# Shaping an antibody against VapD

Our target is VapD, an endoribonuclease from Pseudomonadota. The site we are looking at is a largely helical surface with neighboring loops, and our binder is an antibody Fv, made of a VH and a VL chain.

Here is the target sequence: MFAIAFDLVVADTTKNHPKGVAQAYADIRNTLTRFGFEWRQGSLYTTDKDDLANLFAAIMALKALPWFPASVRDIRAFKIEHWSDFTTLVKN

And here is the starting antibody: VH: QVQLVQSGAEVKKPGASVKVSCKASGYTFTDYFNHWVRQAPGQGLEWMGYIYPKYNTIKYNEKFKGKATMTSDTSASTAYMELSSLRSDDTAVYYCAREDISSGFALDYWGQGTTVTVSS VL: DIVMTQSPSTLSASVGDRVTITCKASQSVELFLAWYQQKPGKAPKLLISDADSLESGVPSRFSGSGSGTEFTLTISSLQPDDFATYFCQQNFYLPWTFGQGTKLEIK

Backbone model:
């Protein structure tokens, strides 16, 4: 399972994206879902695809968004064995 | 000048296959998503899937899995869609269309359409 | 699948009229909505992306608005060239889905 995590600089994203920060996050989601990535929380996406070429393609698609290179603070990918949601357990 | 030129109309019998081509010009073919959309006679538009030729990323609408096969030839700047095991309800106009994800995720240029008629 | 419902299905109007076509999504598609024009025997033509962004070369009498689940296409003063069928399309959730179309006819 691959994960992508990124941080946007809010000030730069507001300046560079024509429709603002909320739309910027939605554009990233719309881009990453084309490559089988699912949103988990915050700026974290995961995919069950065990395919480095697909991960690279997803990263390059984000780079192709005109506003993204100048607005992203960092972007990292890593391989994970499992993803789990403990929210219900912790809140109850 | 961006153009998508599709292959000519086809008349097929039930059970046959057809391969529709979509030749791109006026832009870098591998930098854009190529989509297929069908329109049955007197009906609306139905999204079939896309191919991203640069990385061979393909997504089908589940409705058309097993019916449609999308491929591309990057050296010829051409996308293809093959329809197998044709039935009368596959009779439609089939469009290819370009998507630029950097400008709103919409289909900004369309081919002229290819009419596929399936009759006994 | 996201159901896109247009209203009205058919609209009769005269040259110079202001018309509004409505598109409703079965769940939020945020701003990811496009409008297309299609004339008989022709491919669809993109008019508007991102709910309100006018495509290059499209006349300024066309405008779009809305977000979430409700969107409108407005033509401020109909011209003879505007009599066509109009489709909305959401491009946020796969599979992408189109509205059933609105046929704009001359009165």

Every structure and outcome we discuss is computed, and none has been measured. Residues are numbered sequentially along each chain, and antibody residues carry the label VH or VL.

In the starting model, VH gathers around VapD R34 and F35, while VL reaches from K19 along the helix bearing Q23 and N30. We compare each candidate with the baseline, meaning the best design so far.

## 1. VH F105D

We begin in CDR-H3, where VH F105 rests against VapD D27 and N30, and we make it aspartate. Predicted affinity decreases sharply, so the starting design stays. The model cannot place this candidate reliably, but a likely problem is trading a packing ring for a negative charge beside the target's D27.

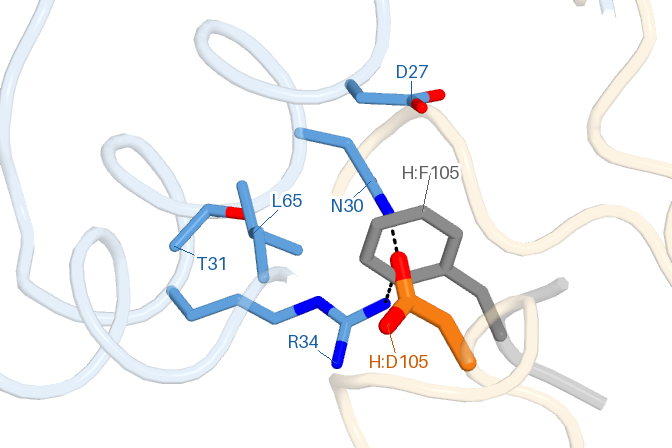
VH F105D near VapD D27, N30 and R34, with the old side chain gray, the new one orange and target residues blue. Each close-up shows one of several predicted models, with close polar atoms joined by dashes; some don't hold up in repeat predictions, and the text doesn't count them.

## 2. VH Y50R and VH F105Y

Now VH F105 becomes tyrosine. VH Y50, which lies against VapD R34 and hydrogen-bonds to its backbone, becomes arginine. The pair comes out far behind in the prediction, again without a trustworthy pose. Arginine may repel R34, or the added hydroxyl may fit poorly; we cannot separate the two.

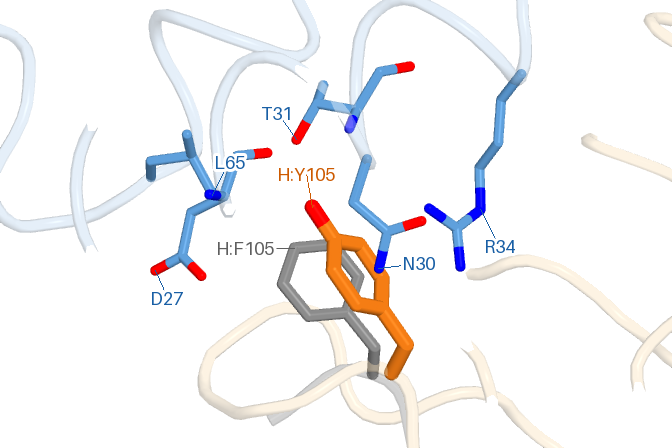
VH F105Y, laid onto the earlier design's pose, near VapD D27, N30 and R34.

## 3. VL F32H

In CDR-L1, VL F32 covers VapD A26, D27 and N30. What does histidine do here? Predicted affinity is about the same, and we keep the baseline. Histidine still meets D27 and forms hydrogen bonds to Q23 and N30, perhaps making up for lost packing.

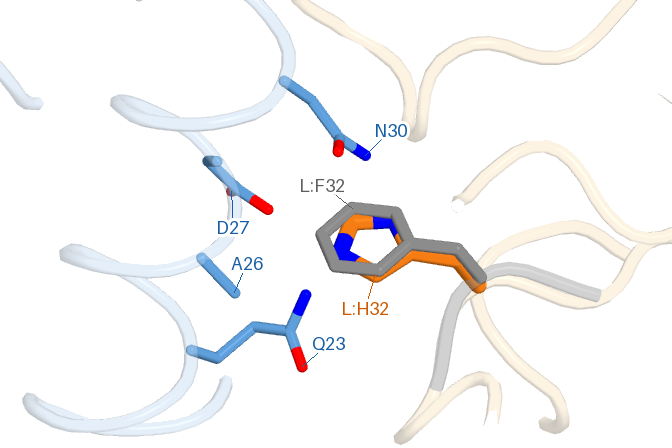
VL F32H beside VapD Q23, A26, D27 and N30.

## 4. VH Y55T and VL F32S

Here two rings become small polar side chains. VH Y55, which contacts VapD F56, A57 and M60, becomes threonine, and VL F32 becomes serine. Predicted affinity increases, and this is our new baseline.

The threonine only brushes VapD A53, N54 and A57, and the serine brushes N30. Elsewhere, VH T57 gains a hydrogen bond to N54, while VH S102 loses P66. Less bulk may let the loops settle differently, though neither change can take the credit alone.

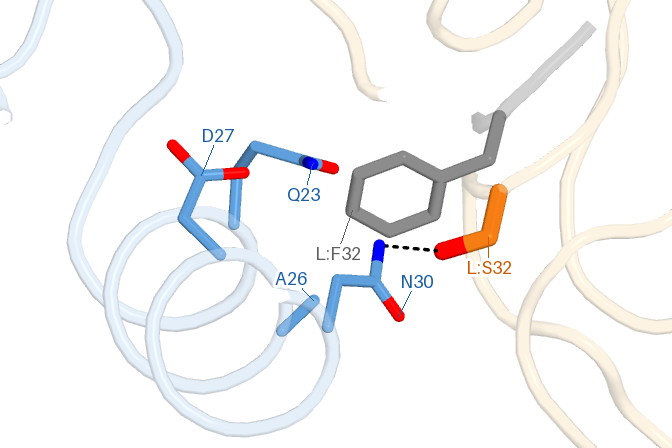
VL F32S beside VapD Q23, A26, D27 and N30.

## 5. VL S49Y

VL S49, a framework residue with no lasting target contact, becomes tyrosine. The prediction comes out level, so the baseline stands. Tyrosine finds no steady partner either. Other contacts shift, perhaps canceling out: VH S102 regains VapD P66, while packing on T31 and hydrogen bonds to N54 and K19 disappear.

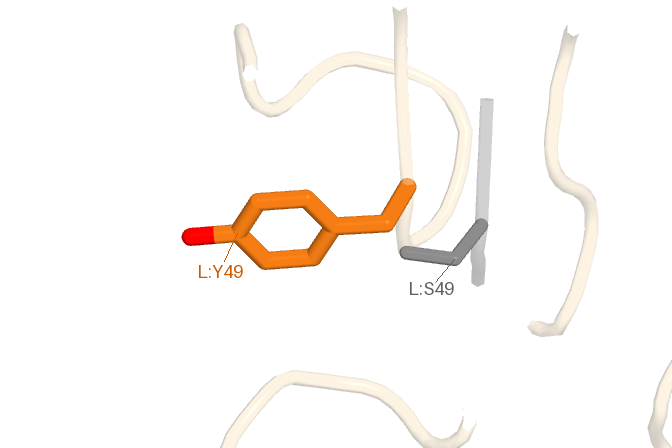
VL S49Y, with no VapD residue close enough to draw.

## 6. VL E30L and VL S53D

VL E30, which grazes VapD A22 and A26, becomes leucine. VL S53, which hydrogen-bonds to K19, becomes aspartate. This candidate comes out ahead in the prediction, and we carry both changes forward.

The aspartate makes a salt bridge with K19, and the leucine sits lightly by A22, Q23 and A26. Plausibly, a negative charge is more useful beside a lysine than beside alanines.

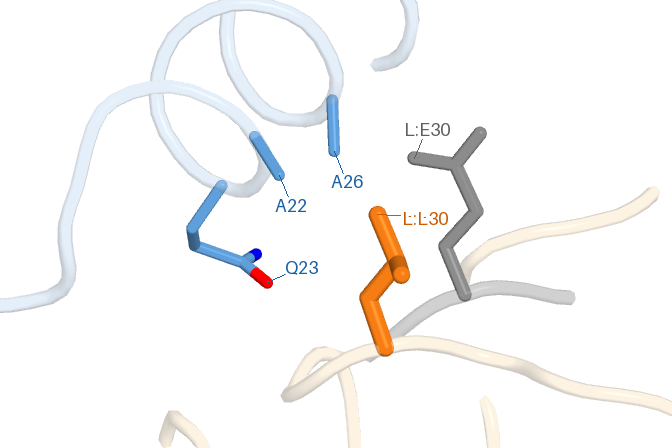
VL E30L near VapD A22, Q23 and A26.

## 7. VL L30Q

Suppose that leucine, at the edge of VapD A22, Q23 and A26, becomes glutamine. Predicted affinity hardly moves, and leucine stays. Glutamine makes the same light contacts, although VH T57 loses F35 and VL S32 loses a hydrogen bond to Q23. Apparently this position need not be hydrophobic.

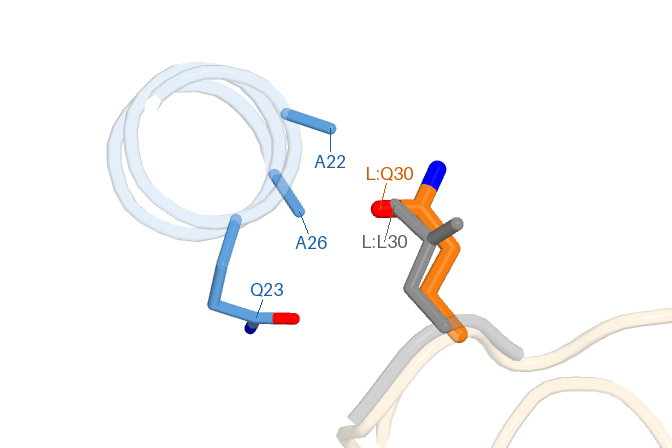
VL L30Q near VapD A22, Q23 and A26.

## 8. VL D52S

VL D52 also forms a salt bridge with VapD K19, and here it becomes serine. The prediction is essentially a tie, leaving the baseline in place. Serine hydrogen-bonds to K19, and VH T57 again loses F35. With VL D53 nearby, a neutral partner may be enough.

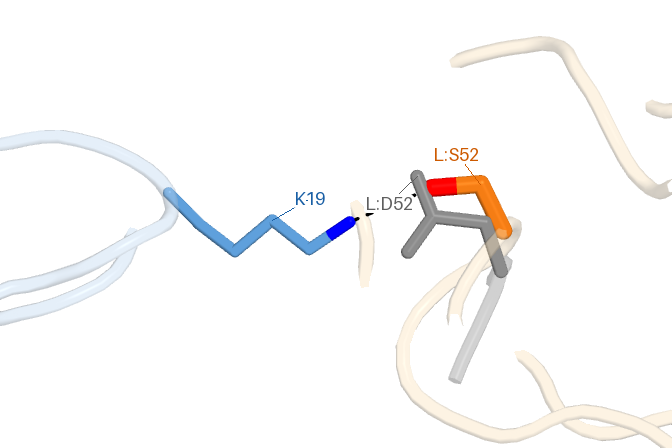
VL D52S beside VapD K19.

## 9. VH Y52M and VL N91Q

VH Y52, which leans on VapD F35, becomes methionine. VL N91, joined to N30 by a backbone hydrogen bond, becomes glutamine. Predicted affinity holds steady, and we take neither change. The bond to N30 survives, while methionine scarcely reaches F35. A new hydrogen bond from VH T57 to VapD K49 may compensate.

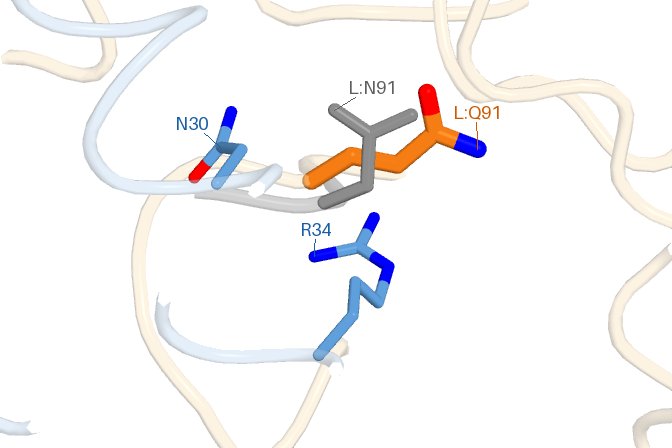
VL N91Q near VapD N30 and R34.

## 10. VL L30D and VL D50L

VL L30, skimming VapD A22, Q23 and A26, becomes aspartate. VL D50, close to the like charge of VapD D27, becomes leucine. Predicted affinity decreases, so we stay with the baseline.

The new leucine packs against K19 and Q23, and the aspartate grazes Q23 and A26. These contacts do not clearly explain the loss. Moving an acid away from K19 may cost more than relieving the repulsion gains.

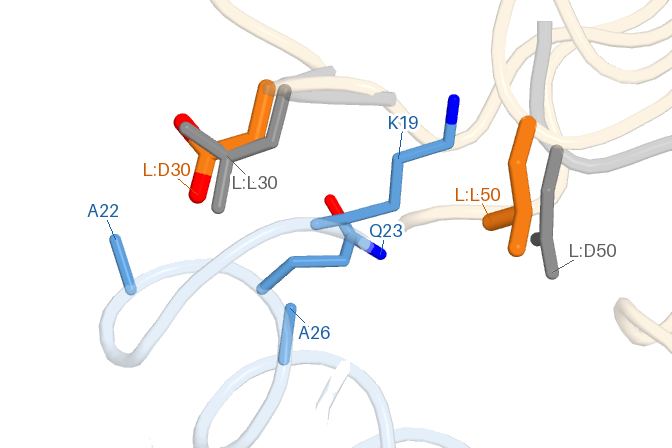
VL D50L and VL L30D near VapD K19, A22, Q23 and A26.

## 11. VH T57V

In CDR-H2, VH T57 rests on VapD F35. Valine keeps its branched shape but swaps the hydroxyl for a methyl group. Predicted affinity increases, giving us a new baseline from a single change.

Valine contacts both F35 and K49, and probably suits the ring and the lysine's hydrocarbon stem better. VH T55 also gains a hydrogen bond to VapD N54, and VL L30 takes over packing on Q23 from VL L31.

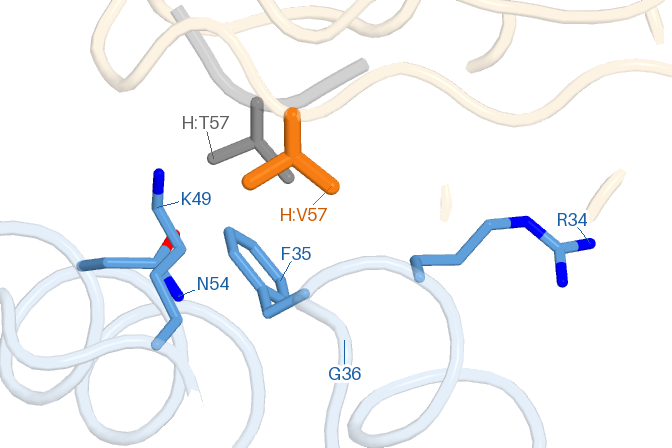
VH T57V near VapD F35, K49 and N54.

## 12. VH S102A and VL W96M

VH S102, now against VapD A64, becomes alanine, and VL W96, against R34, becomes methionine. In the prediction the pair comes out ahead, and it becomes the baseline.

Both new residues make only faint contact, alanine with VapD A64, L65 and P66, and methionine with R34. Meanwhile VH F105 gains packing on T31. Alanine may suit its nonpolar surroundings, or removing tryptophan may give CDR-H3 room.

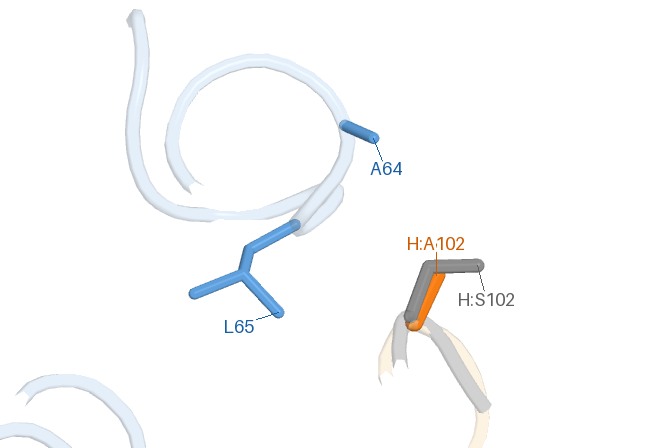
VH S102A near VapD A64 and L65.

## 13. VH F33I and VL S32P

VH F33, which spans VapD R34 and F35, becomes isoleucine. VL S32, which hydrogen-bonds to Q23, becomes proline. We see a large decrease in predicted affinity and keep neither.

Isoleucine reaches only R34, and proline brushes Q23 and N30 without the hydrogen bond. VH Y50 loses its bond to the R34 backbone, VH E99 its packing on R34, and VH T55 its bond to N54. Despite some new packing elsewhere, either change could be unsettling the wider interface.

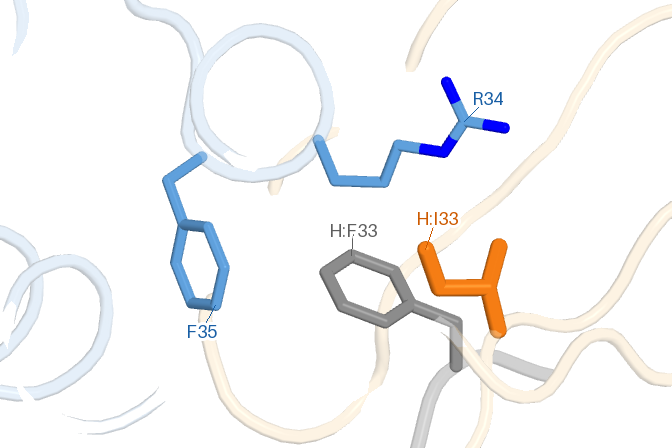
VH F33I beside VapD R34 and F35.

## 14. VH T55R and VL L94V

VH T55 sits against VapD A53 and N54, with a hydrogen bond to N54 and a backbone hydrogen bond to K49. It becomes arginine, while VL L94, which just reaches R34, becomes valine. This candidate falls far behind in the prediction, and the baseline holds.

Arginine forms a salt bridge with VapD D51 and contacts A53 and A57, but threonine's hydrogen bonds vanish. The new valine has no stable contact, VH V57 loses K49, and VL L30 loses A22 and Q23. The salt bridge seems too little to repay these losses.

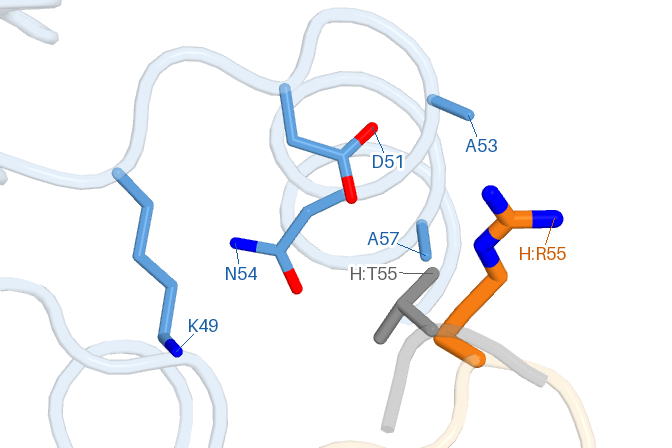
VH T55R near VapD K49, D51, A53, N54 and A57.

## 15. VH T55F and VH V57F

Phenylalanine replaces both VH T55, bonded to VapD K49 and N54, and VH V57, packed against F35 and K49. Predicted affinity decreases, and we retain the baseline.

VH F55 meets VapD A53 and A57, and VH F57 meets F35 and N54. Threonine's hydrogen bonds are gone, as is one from VH Y50 to the backbone of VapD T33. Two rings may be more than this patch comfortably accommodates.

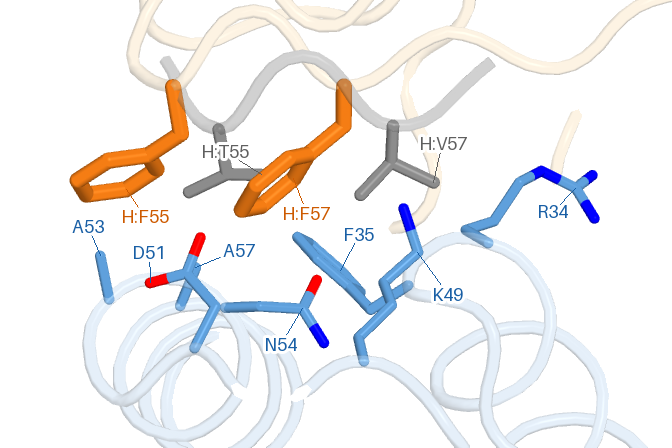
VH V57F and VH T55F near VapD F35, K49, A53, N54 and A57.

## What VapD wants from a binder

Our best design is candidate 12, which comes out far ahead of the start in the prediction and has a confidently modelled interface. It carries VH Y55T, T57V and S102A, with VL E30L, F32S, S53D and W96M.

Here is its sequence: VH: QVQLVQSGAEVKKPGASVKVSCKASGYTFTDYFNHWVRQAPGQGLEWMGYIYPKTNVIKYNEKFKGKATMTSDTSASTAYMELSSLRSDDTAVYYCAREDIASGFALDYWGQGTTVTVSS VL: DIVMTQSPSTLSASVGDRVTITCKASQSVLLSLAWYQQKPGKAPKLLISDADDLESGVPSRFSGSGSGTEFTLTISSLQPDDFATYFCQQNFYLPMTFGQGTKLEIK

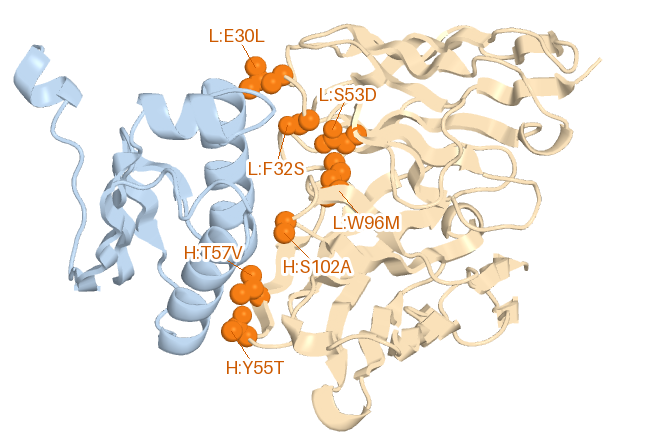
The final complex, with VapD pale blue, the antibody pale orange and side chains that differ from the start as orange spheres.

The predictions favor keeping an aromatic core: VH F33 and Y50 around VapD R34 and F35, and VH F105 across D27, N30 and T31. VH E99 supplies a salt bridge to R34, though no candidate tests it. Beside that core, they favor compact side chains, with a hydrogen-bonding threonine at VH 55 and a nonpolar valine at VH 57, the only gain we can trace to one change.

On VL, they favor acidic residues around VapD K19, although serine is tolerated at VL 52. They also lean toward a neutral residue at VL 30 and a small polar one at VL 32.

They argue against an acid at VH 105. More tentatively, because these changes come in pairs, they disfavor arginine at VH 50, bulk at VH 55, losing the ring at VH 33, and proline at VL 32.